# Side-chain replacements in a minibinder for a MarR family regulator

The target is a transcriptional regulator of the MarR family.

Target sequence: MPTTDPAAEPAAYWTGVAYQALIAFTRAHLAEQGITQPQFWLLRNLSPADLSPDGAPMTVPELRAAMATYLRAEDDLDAESEALVAKGQLSRDEAGGLTITEAGERARVAVKATTPRLRERIHEGVDDADYVAALGVLRRMIRNVS

Starting binder sequence: SSEELKELVEFLDGIGFDVVIFLAKGNPEVLSEYMDIIDEAFEAYEKGKFDEEAKEKLEEKMLEFMRKYFRH

This is the structural model for those sequences.
């Protein structure tokens, strides 16, 4: 089913504005930690403590396929993985397989440890009951159009 | 209840804001499965049944969901 143009409706406008503001803030937060959003995803997808229980090496084409549902067209996993290898957070074997290093695990954990502060800043002045009620409204609207 | 509200917020906080949003935008089937888990959490909360056991069950479902769609 073709998607209705979100800009044509007040709800789509406000949810779009909120999304863009929250994503920009999150990306700025990650940049302060010295990491891009795709880099953080790469660390998570390669970590046995996170999304890769066996820790098996993965090539960039394999990672692109595994991450296809959430990568954007402008995301360049070759460039992002090279940056992580240069920082010592990933290692690459002769077959092109990427593995997370101890430094990469430390970086992944450090970034995750900052997410409570990120949430606190986003939710400043927002009561939990109001947040849950707002999510209820959004859930209803999503179900109405899905 | 105030305790159930706190448990619900903790569950939602644990999901990981940016990853789930990207998954949901990319595939209607992924969105539907995610929303089923979220709706179950809200339904339990609305019925006054969002206790520690319900939260643990839903956290397990969320982990299974993440592993299914991150590692296809």
């Amino acid at each position: 089913m073709p998607t209705t143009d979100p800009a044509a409706e007040p709800a789509a406008y406000w949810t779009g504005v909120a999304y863009q503001a929250l994503i920009a803030f999150t990306r700025a937060h990650l940049a302060e930690q010295g990491i891009t959003q795709p880099q953080f995803w790469l660390l998570r997808n390669l970590s046995p403590a996170d999304l890769s229980p066996d820790g098996a090496p993965m090539t960039v084409p394999e990672l692109r396929a595994a991450m296809a549902t959430y990568l954007r067209a402008e995301d360049d996993l070759d460039a992002e993985s090279e940056a992580l290898v240069a920082k010592g957070q990933l290692s690459r074997d002769e077959a092109g397989g990427l593995t997370i290093t101890e430094a990469g695990e430390r970086a992944r954990v450090a970034v995750k440890a900052t997410t409570p502060r990120l949430r606190e800043r986003i939710h400043e002045g927002v009561d939990d009951a109001d947040y849950v009620a707002a999510l209820g409204v959004l859930r209803r609207m999503i179900r109405n159009v899905s | 209840s105030s305790e159930e509200l706190k448990e619900l917020v903790e569950f939602l906080d644990g999901i990981g804001f940016d990853v789930v949003i990207f998954l949901a935008k990319g595939n209607p089937e992924v969105l539907s499965e995610y929303m089923d888990i979220i709706d179950e959490a809200f339904e339990a909360y609305e019925k006054g049944k969002f206790d520690e056991e319900a939260k643990e069950k839903l956290e397990e479902k969320m982990l299974e969901f993440m592993r299914k769609y991150f590692r296809h």

All structures here, and all verdicts on binding, are computed rather than measured.

## The second helix and the loop before it

The first candidate alters the binder by Asp39 to Pro, and its predicted grip loosens. Asp39, in the second helix, forms salt bridges with target Arg139 and Arg143. Proline removes the charge and tends to break helices, either of which could explain why no reliable bound arrangement emerges.

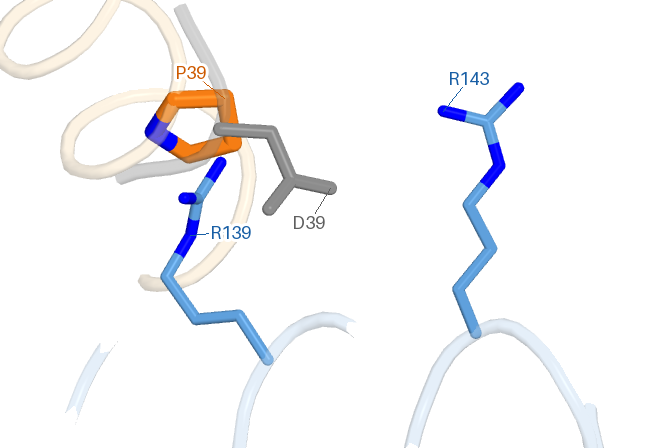
Asp39 to Pro by target Arg139 and Arg143, with the old side chain gray, the new one orange and target residues blue. Only one of the repeated predictions is pictured each time, with dashes for its possible hydrogen bonds; a bond that most other predictions lack is treated as absent in the text.

The candidate combining Ile21 to Pro, Phe22 to Met and Leu23 to Asp is predicted to bind more favorably, becoming the parent sequence for further replacements. Loop residue 22 moves from target Tyr70 to Thr69, while Pro21 and Asp23 make only glancing contacts. Nearby, binder Asp18 and Val20 engage target Arg44 and Trp41, so the trio may work by reshaping the loop.

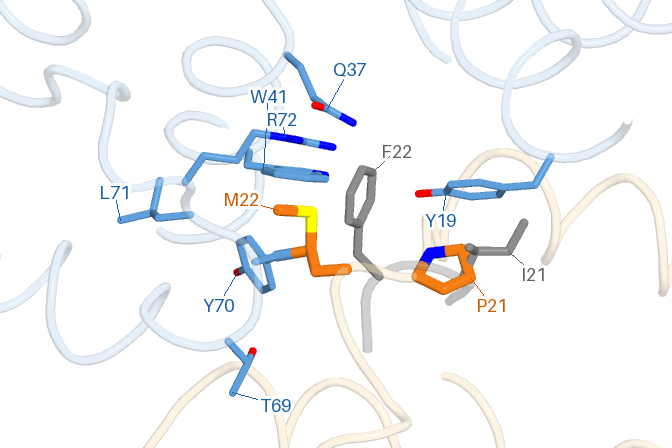
Phe22 to Met and Ile21 to Pro, near target Tyr19, Trp41, Thr69 and Tyr70.

If the binder acquires Val19 to Phe, the complex is expected to be about as stable as before, so the parent sequence stays. Neither side chain holds a lasting target contact.

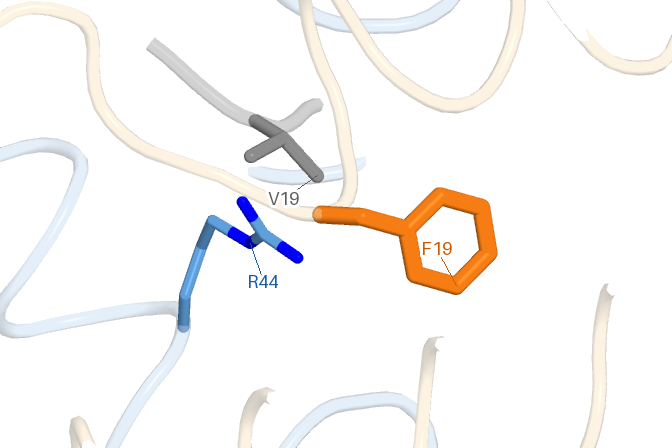
Val19 to Phe, with target Arg44.

## Along the first helix

The candidate with Leu5 to Pro, Glu46 to Leu and Arg67 to Glu performs far worse in the model. In the parent sequence, Leu5 rests against target Asp128, Ala129 and Val132, Glu46 pairs with target Arg139, and Arg67 holds the target loop around Asp50. All three helices change at once, and the binder cannot be placed reliably.

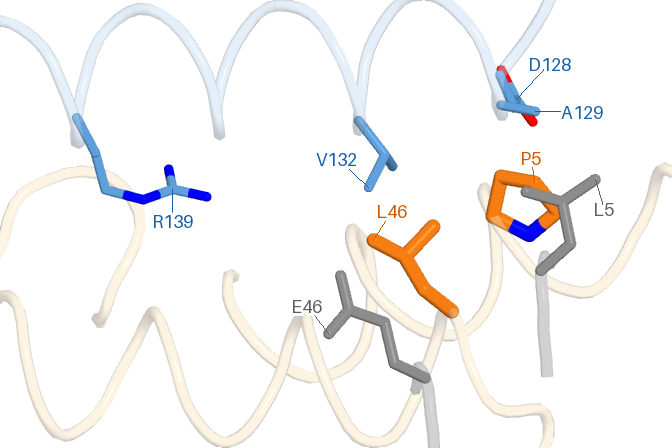
Leu5 to Pro and Glu46 to Leu, with target Asp128, Ala129, Val132 and Arg139.

With Leu8 to Lys and Asp23 to Ser, predicted binding falls far short of the parent sequence, and the docking is uncertain. Leu8 leans on target Val132, whereas Asp23 only grazes target Thr69. A charge at the hydrophobic contact seems the likelier cause, though neither replacement is tested alone.

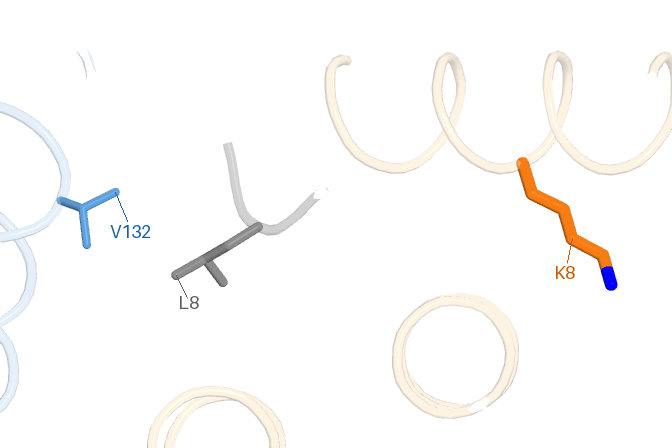
Leu8 to Lys by target Val132, with the variant laid onto the earlier pose.

Altering the binder by Asp13 to Trp and Glu29 to Lys tightens its predicted grip, and both are kept. Asp13 has a salt bridge to target Arg119 and a hydrogen bond to Tyr131. The indole instead nestles among target Leu118, Arg119, Ile122, His123 and Tyr131, hydrogen bonding to His123. Burying this broad surface plausibly helps, although Lys29, which has no stable partner on the target, could contribute indirectly.

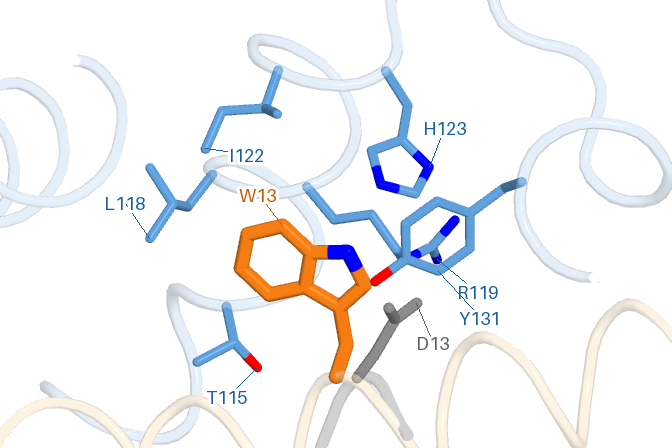
Asp13 to Trp among target Leu118, Arg119, Ile122, His123 and Tyr131.

## The third helix, the tail and other sites

The candidate with Glu10 to Tyr, Met22 to Ile and Arg67 to His is computed to bind less favorably than the parent sequence. Tyr10 settles against target Arg119, but Ile22 loses touch with the target. His67 hydrogen bonds to the backbone of target Leu51, whereas the longer arginine reaches that of Pro48 and Asp50, possibly a better anchorage.

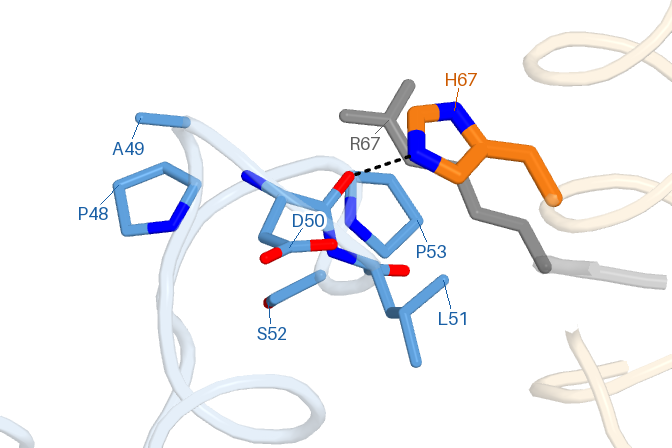
Arg67 to His beside the target loop from Pro48 to Pro53.

Given Gly14 to Phe and Met22 to Ile, the complex is predicted to be about as stable, and neither is kept. The backbone hydrogen bond from Gly14 to target Lys112 disappears, and neither new side chain engages. Fresh contacts from binder Val20 and Met66 to target Tyr70 and Leu51 may compensate.

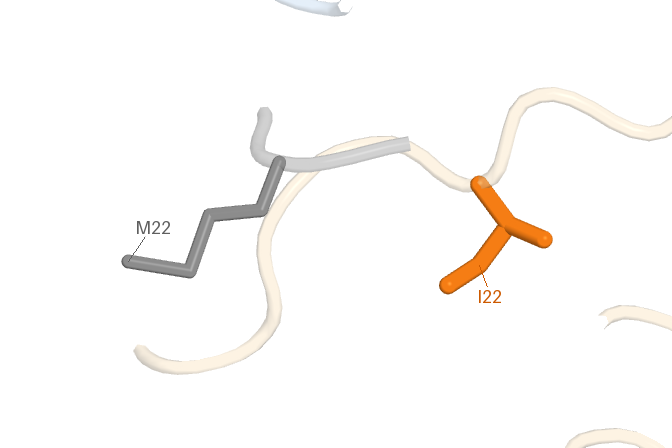
Met22 to Ile, with the old binder laid onto the new pose.

The form carrying Met35 to Trp, Leu63 to Arg and Arg71 to Thr performs worse computationally than the parent sequence. Trp35 adds contact with target Ile142, but Arg63 leaves target Asp50. Arg71 spans target Asn45, Leu51, Ser52 and Met58, while the short threonine retains only Leu51 and loses the hydrogen bonds, which may outweigh the gain.

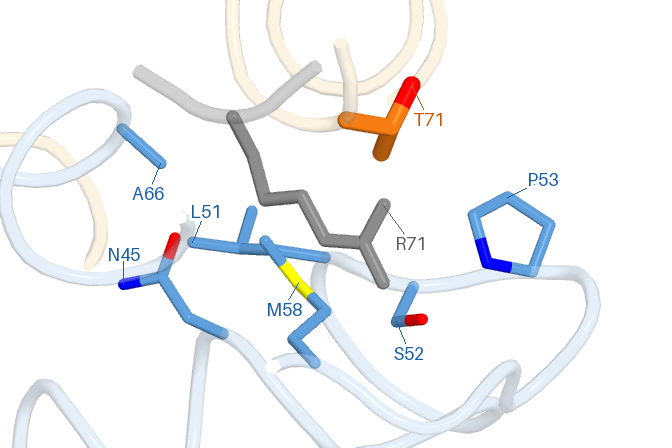
Arg71 to Thr, with target Asn45, Leu51, Ser52 and Met58.

## Across the helical faces

With Glu4 to Asn, Asp18 to Leu and Ile38 to Met, modelled binding parallels the parent sequence, which is retained. Leu18 stays against target Arg44 but cannot form the salt bridge to Lys112. Residue 4 remains off the interface and residue 38 marginal. A bridge from binder Glu46 to target Arg139 may offset the loss.

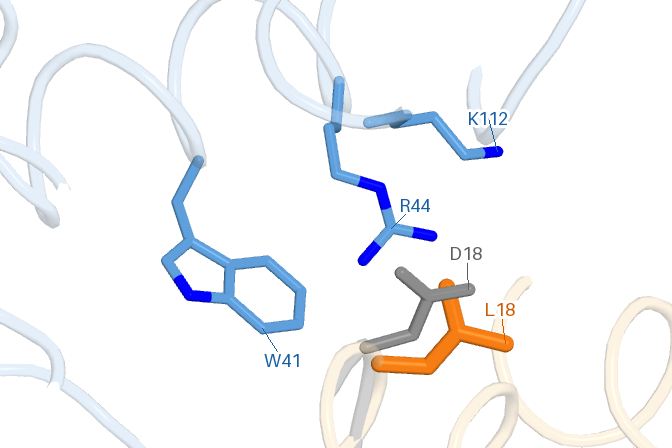
Asp18 to Leu, with target Trp41, Arg44 and Lys112.

The replacements Leu12 to His, Met35 to Leu and Asp39 to Asn greatly loosen the predicted grip. Leu35 still meets target Arg139, but His12 loses a faint contact with target Leu135, and neutral Asn39 forfeits the bridges to Arg139 and Arg143. Together with the proline result, this suggests that the charge at 39 matters.

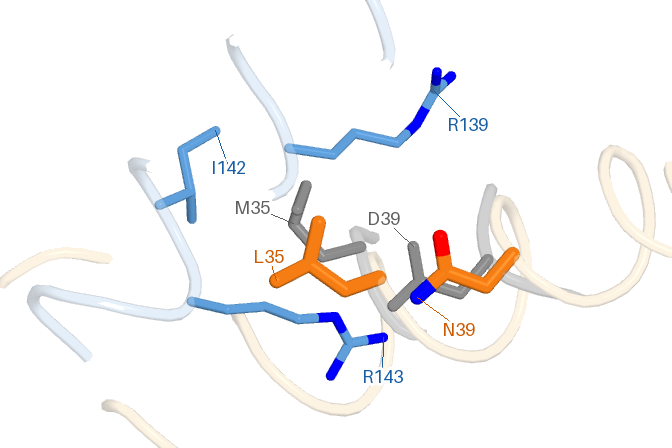
Met35 to Leu and Asp39 to Asn, with target Arg139, Ile142 and Arg143.

The Trp13 to Lys candidate is predicted to bind far less favorably, with no dependable placement on the target. This single replacement isolates the value of Trp13. Lysine probably cannot cover the surface that the indole does, and it brings positive charge toward target Arg119.

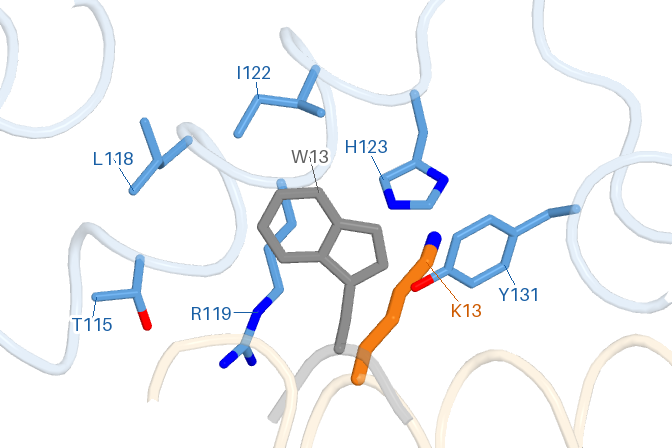
Trp13 to Lys among target Leu118, Arg119, Ile122, His123 and Tyr131.

Once the binder acquires Phe17 to Met, Tyr69 to Gln and Arg71 to His, the complex is predicted to be more stable, and all three carry forward. His71 hydrogen bonds to the backbone of target Asn45 and Leu51, while Gln69 stays peripheral. Met17 gives up extensive packing, including target Phe40, Val111 and Leu118. The binder shifts, bringing its Asp18 and Val19 onto target Trp41, but the contacts do not clearly explain the gain.

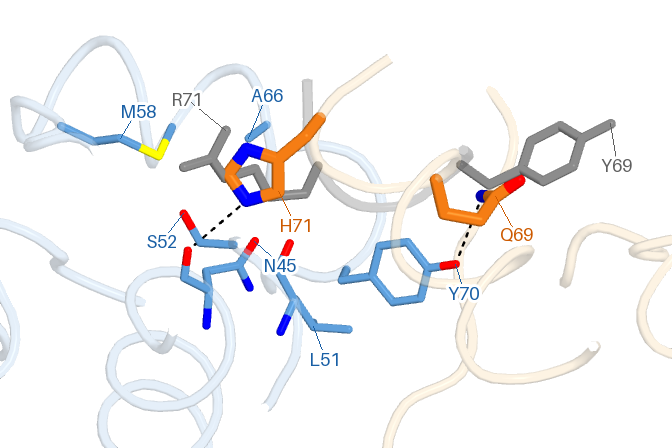
Arg71 to His and Tyr69 to Gln, near target Asn45, Leu51, Ala66 and Tyr70.

The candidate with Trp13 to Asp, Phe42 to Trp and Gln69 to His fares far worse in the model. The binder shifts again, and His69 disengages. Trp42 adds target Leu135 and Gly136 to its contacts, but Asp13 holds only target Arg119. That salt bridge appears a poor substitute for aromatic burial.

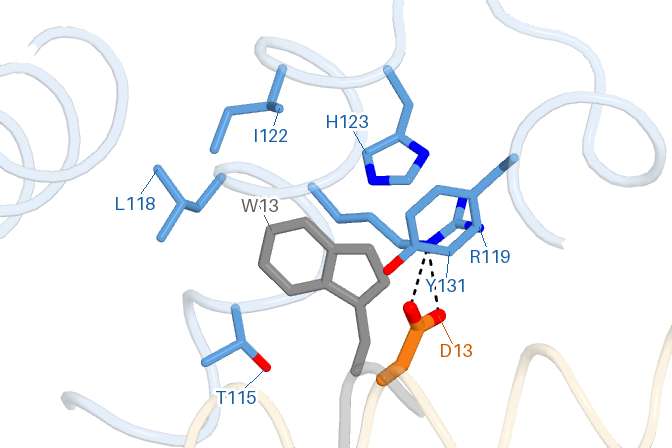
Trp13 to Asp, with target Arg119, Ile122, His123 and Tyr131.

## The central loop and the interface rim

For Pro21 to Asp, computed binding trails the parent sequence. Proline lies against target Thr69 and Tyr70, whereas aspartate hydrogen bonds to target Tyr19 and Gln37 and pairs with Arg27. These attractive-looking contacts may not repay the cost of desolvating a charge and freeing the loop.

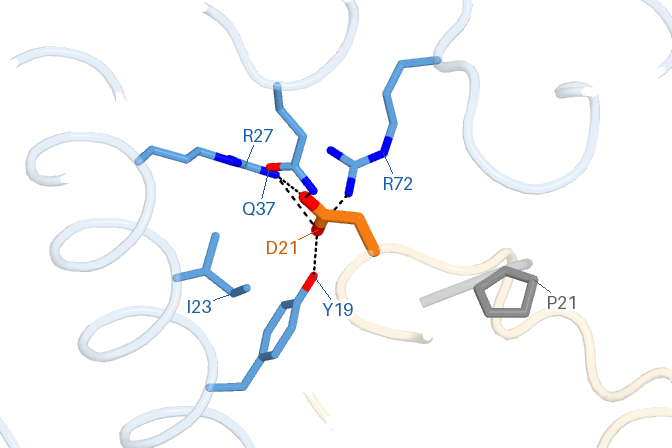
Pro21 to Asp near target Tyr19, Arg27 and Gln37, with the old binder laid onto the new pose.

Changing Leu63 to Ile leaves the predicted grip much as it was, and the parent sequence stands. Only a slight brush with target Asp50 is lost at this position, consistent with a conservative swap at the rim.

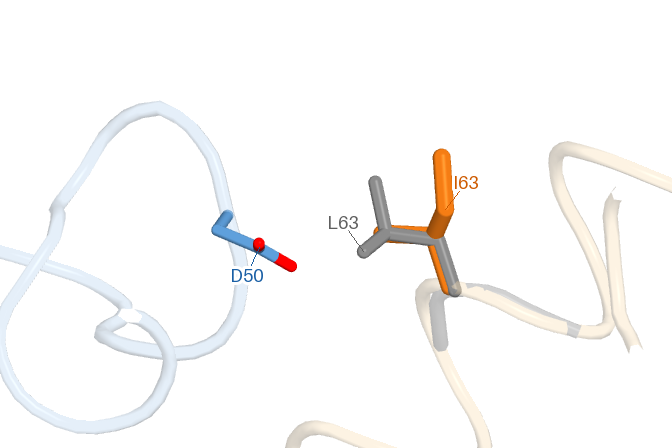
Leu63 to Ile, with target Asp50.

The Asp36 to Lys candidate is predicted to bind more favorably and becomes the parent sequence. It loses a salt bridge to target Arg143, and the lysine finds no steady partner, so local contacts do not explain the result. The benefit may lie farther away, where binder Met17 meets target Leu118 and binder Asp18 regains target Arg44 and Lys112.

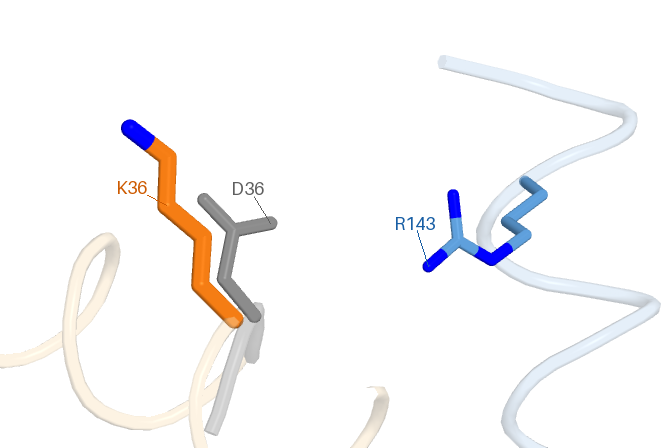
Asp36 to Lys, with target Arg143.

If the binder takes on Asp18 to Leu, Val19 to Ala and Ala24 to Met, the complex is expected to be less stable. Residue 18 loses its bridge to target Lys112, and the backbone hydrogen bond at 19 moves from target Tyr70 to Arg44. Ala24 fits against target Tyr70 and Leu71, while methionine, perhaps too bulky, does not. Leu18 is tolerated in an earlier combination, so it cannot simply take the blame.

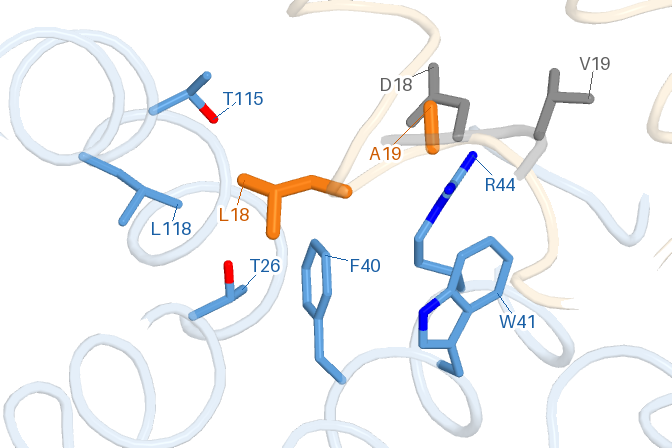
Asp18 to Leu and Val19 to Ala near target Arg44 and Thr115, with the old binder laid onto the new pose.

## What the target wants from a binder

The best design overall is the Asp36 to Lys candidate, predicted to bind far better than the start. It also carries Trp13, Met17, Pro21, Met22, Asp23, Lys29, Gln69 and His71.

Final binder sequence: SSEELKELVEFLWGIGMDVVPMDAKGNPKVLSEYMKIIDEAFEAYEKGKFDEEAKEKLEEKMLEFMRKQFHH

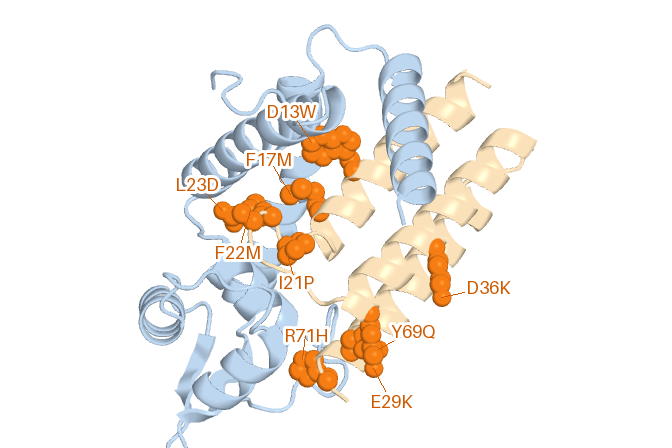
The final complex, with the target pale blue, the binder pale orange and side chains that differ from the start as orange spheres.

The predictions favor tryptophan at binder position 13, against the target patch around Ile122, His123 and Tyr131. They also favor hydrophobic residues at 5, 8 and 42 around target Val132, and an acid at 39 facing target Arg139 and Arg143. At position 36, by contrast, they prefer lysine to aspartate.

In the binder loop, the preferred arrangement puts Pro21 and a small Ala24 against target Tyr70, Met22 against target Ile23 and Leu30, and Asp23 between target Arg27 and Arg72. Binder Arg67, Phe70 and His71 supply packing and hydrogen bonds around target Leu51. Many of these preferences rest on combined replacements or on the final model alone.

The predictions argue against proline within the helices, charge at 8, 13 or 21, and neutralizing 39. They also warn against judging a replacement by its salt bridges alone.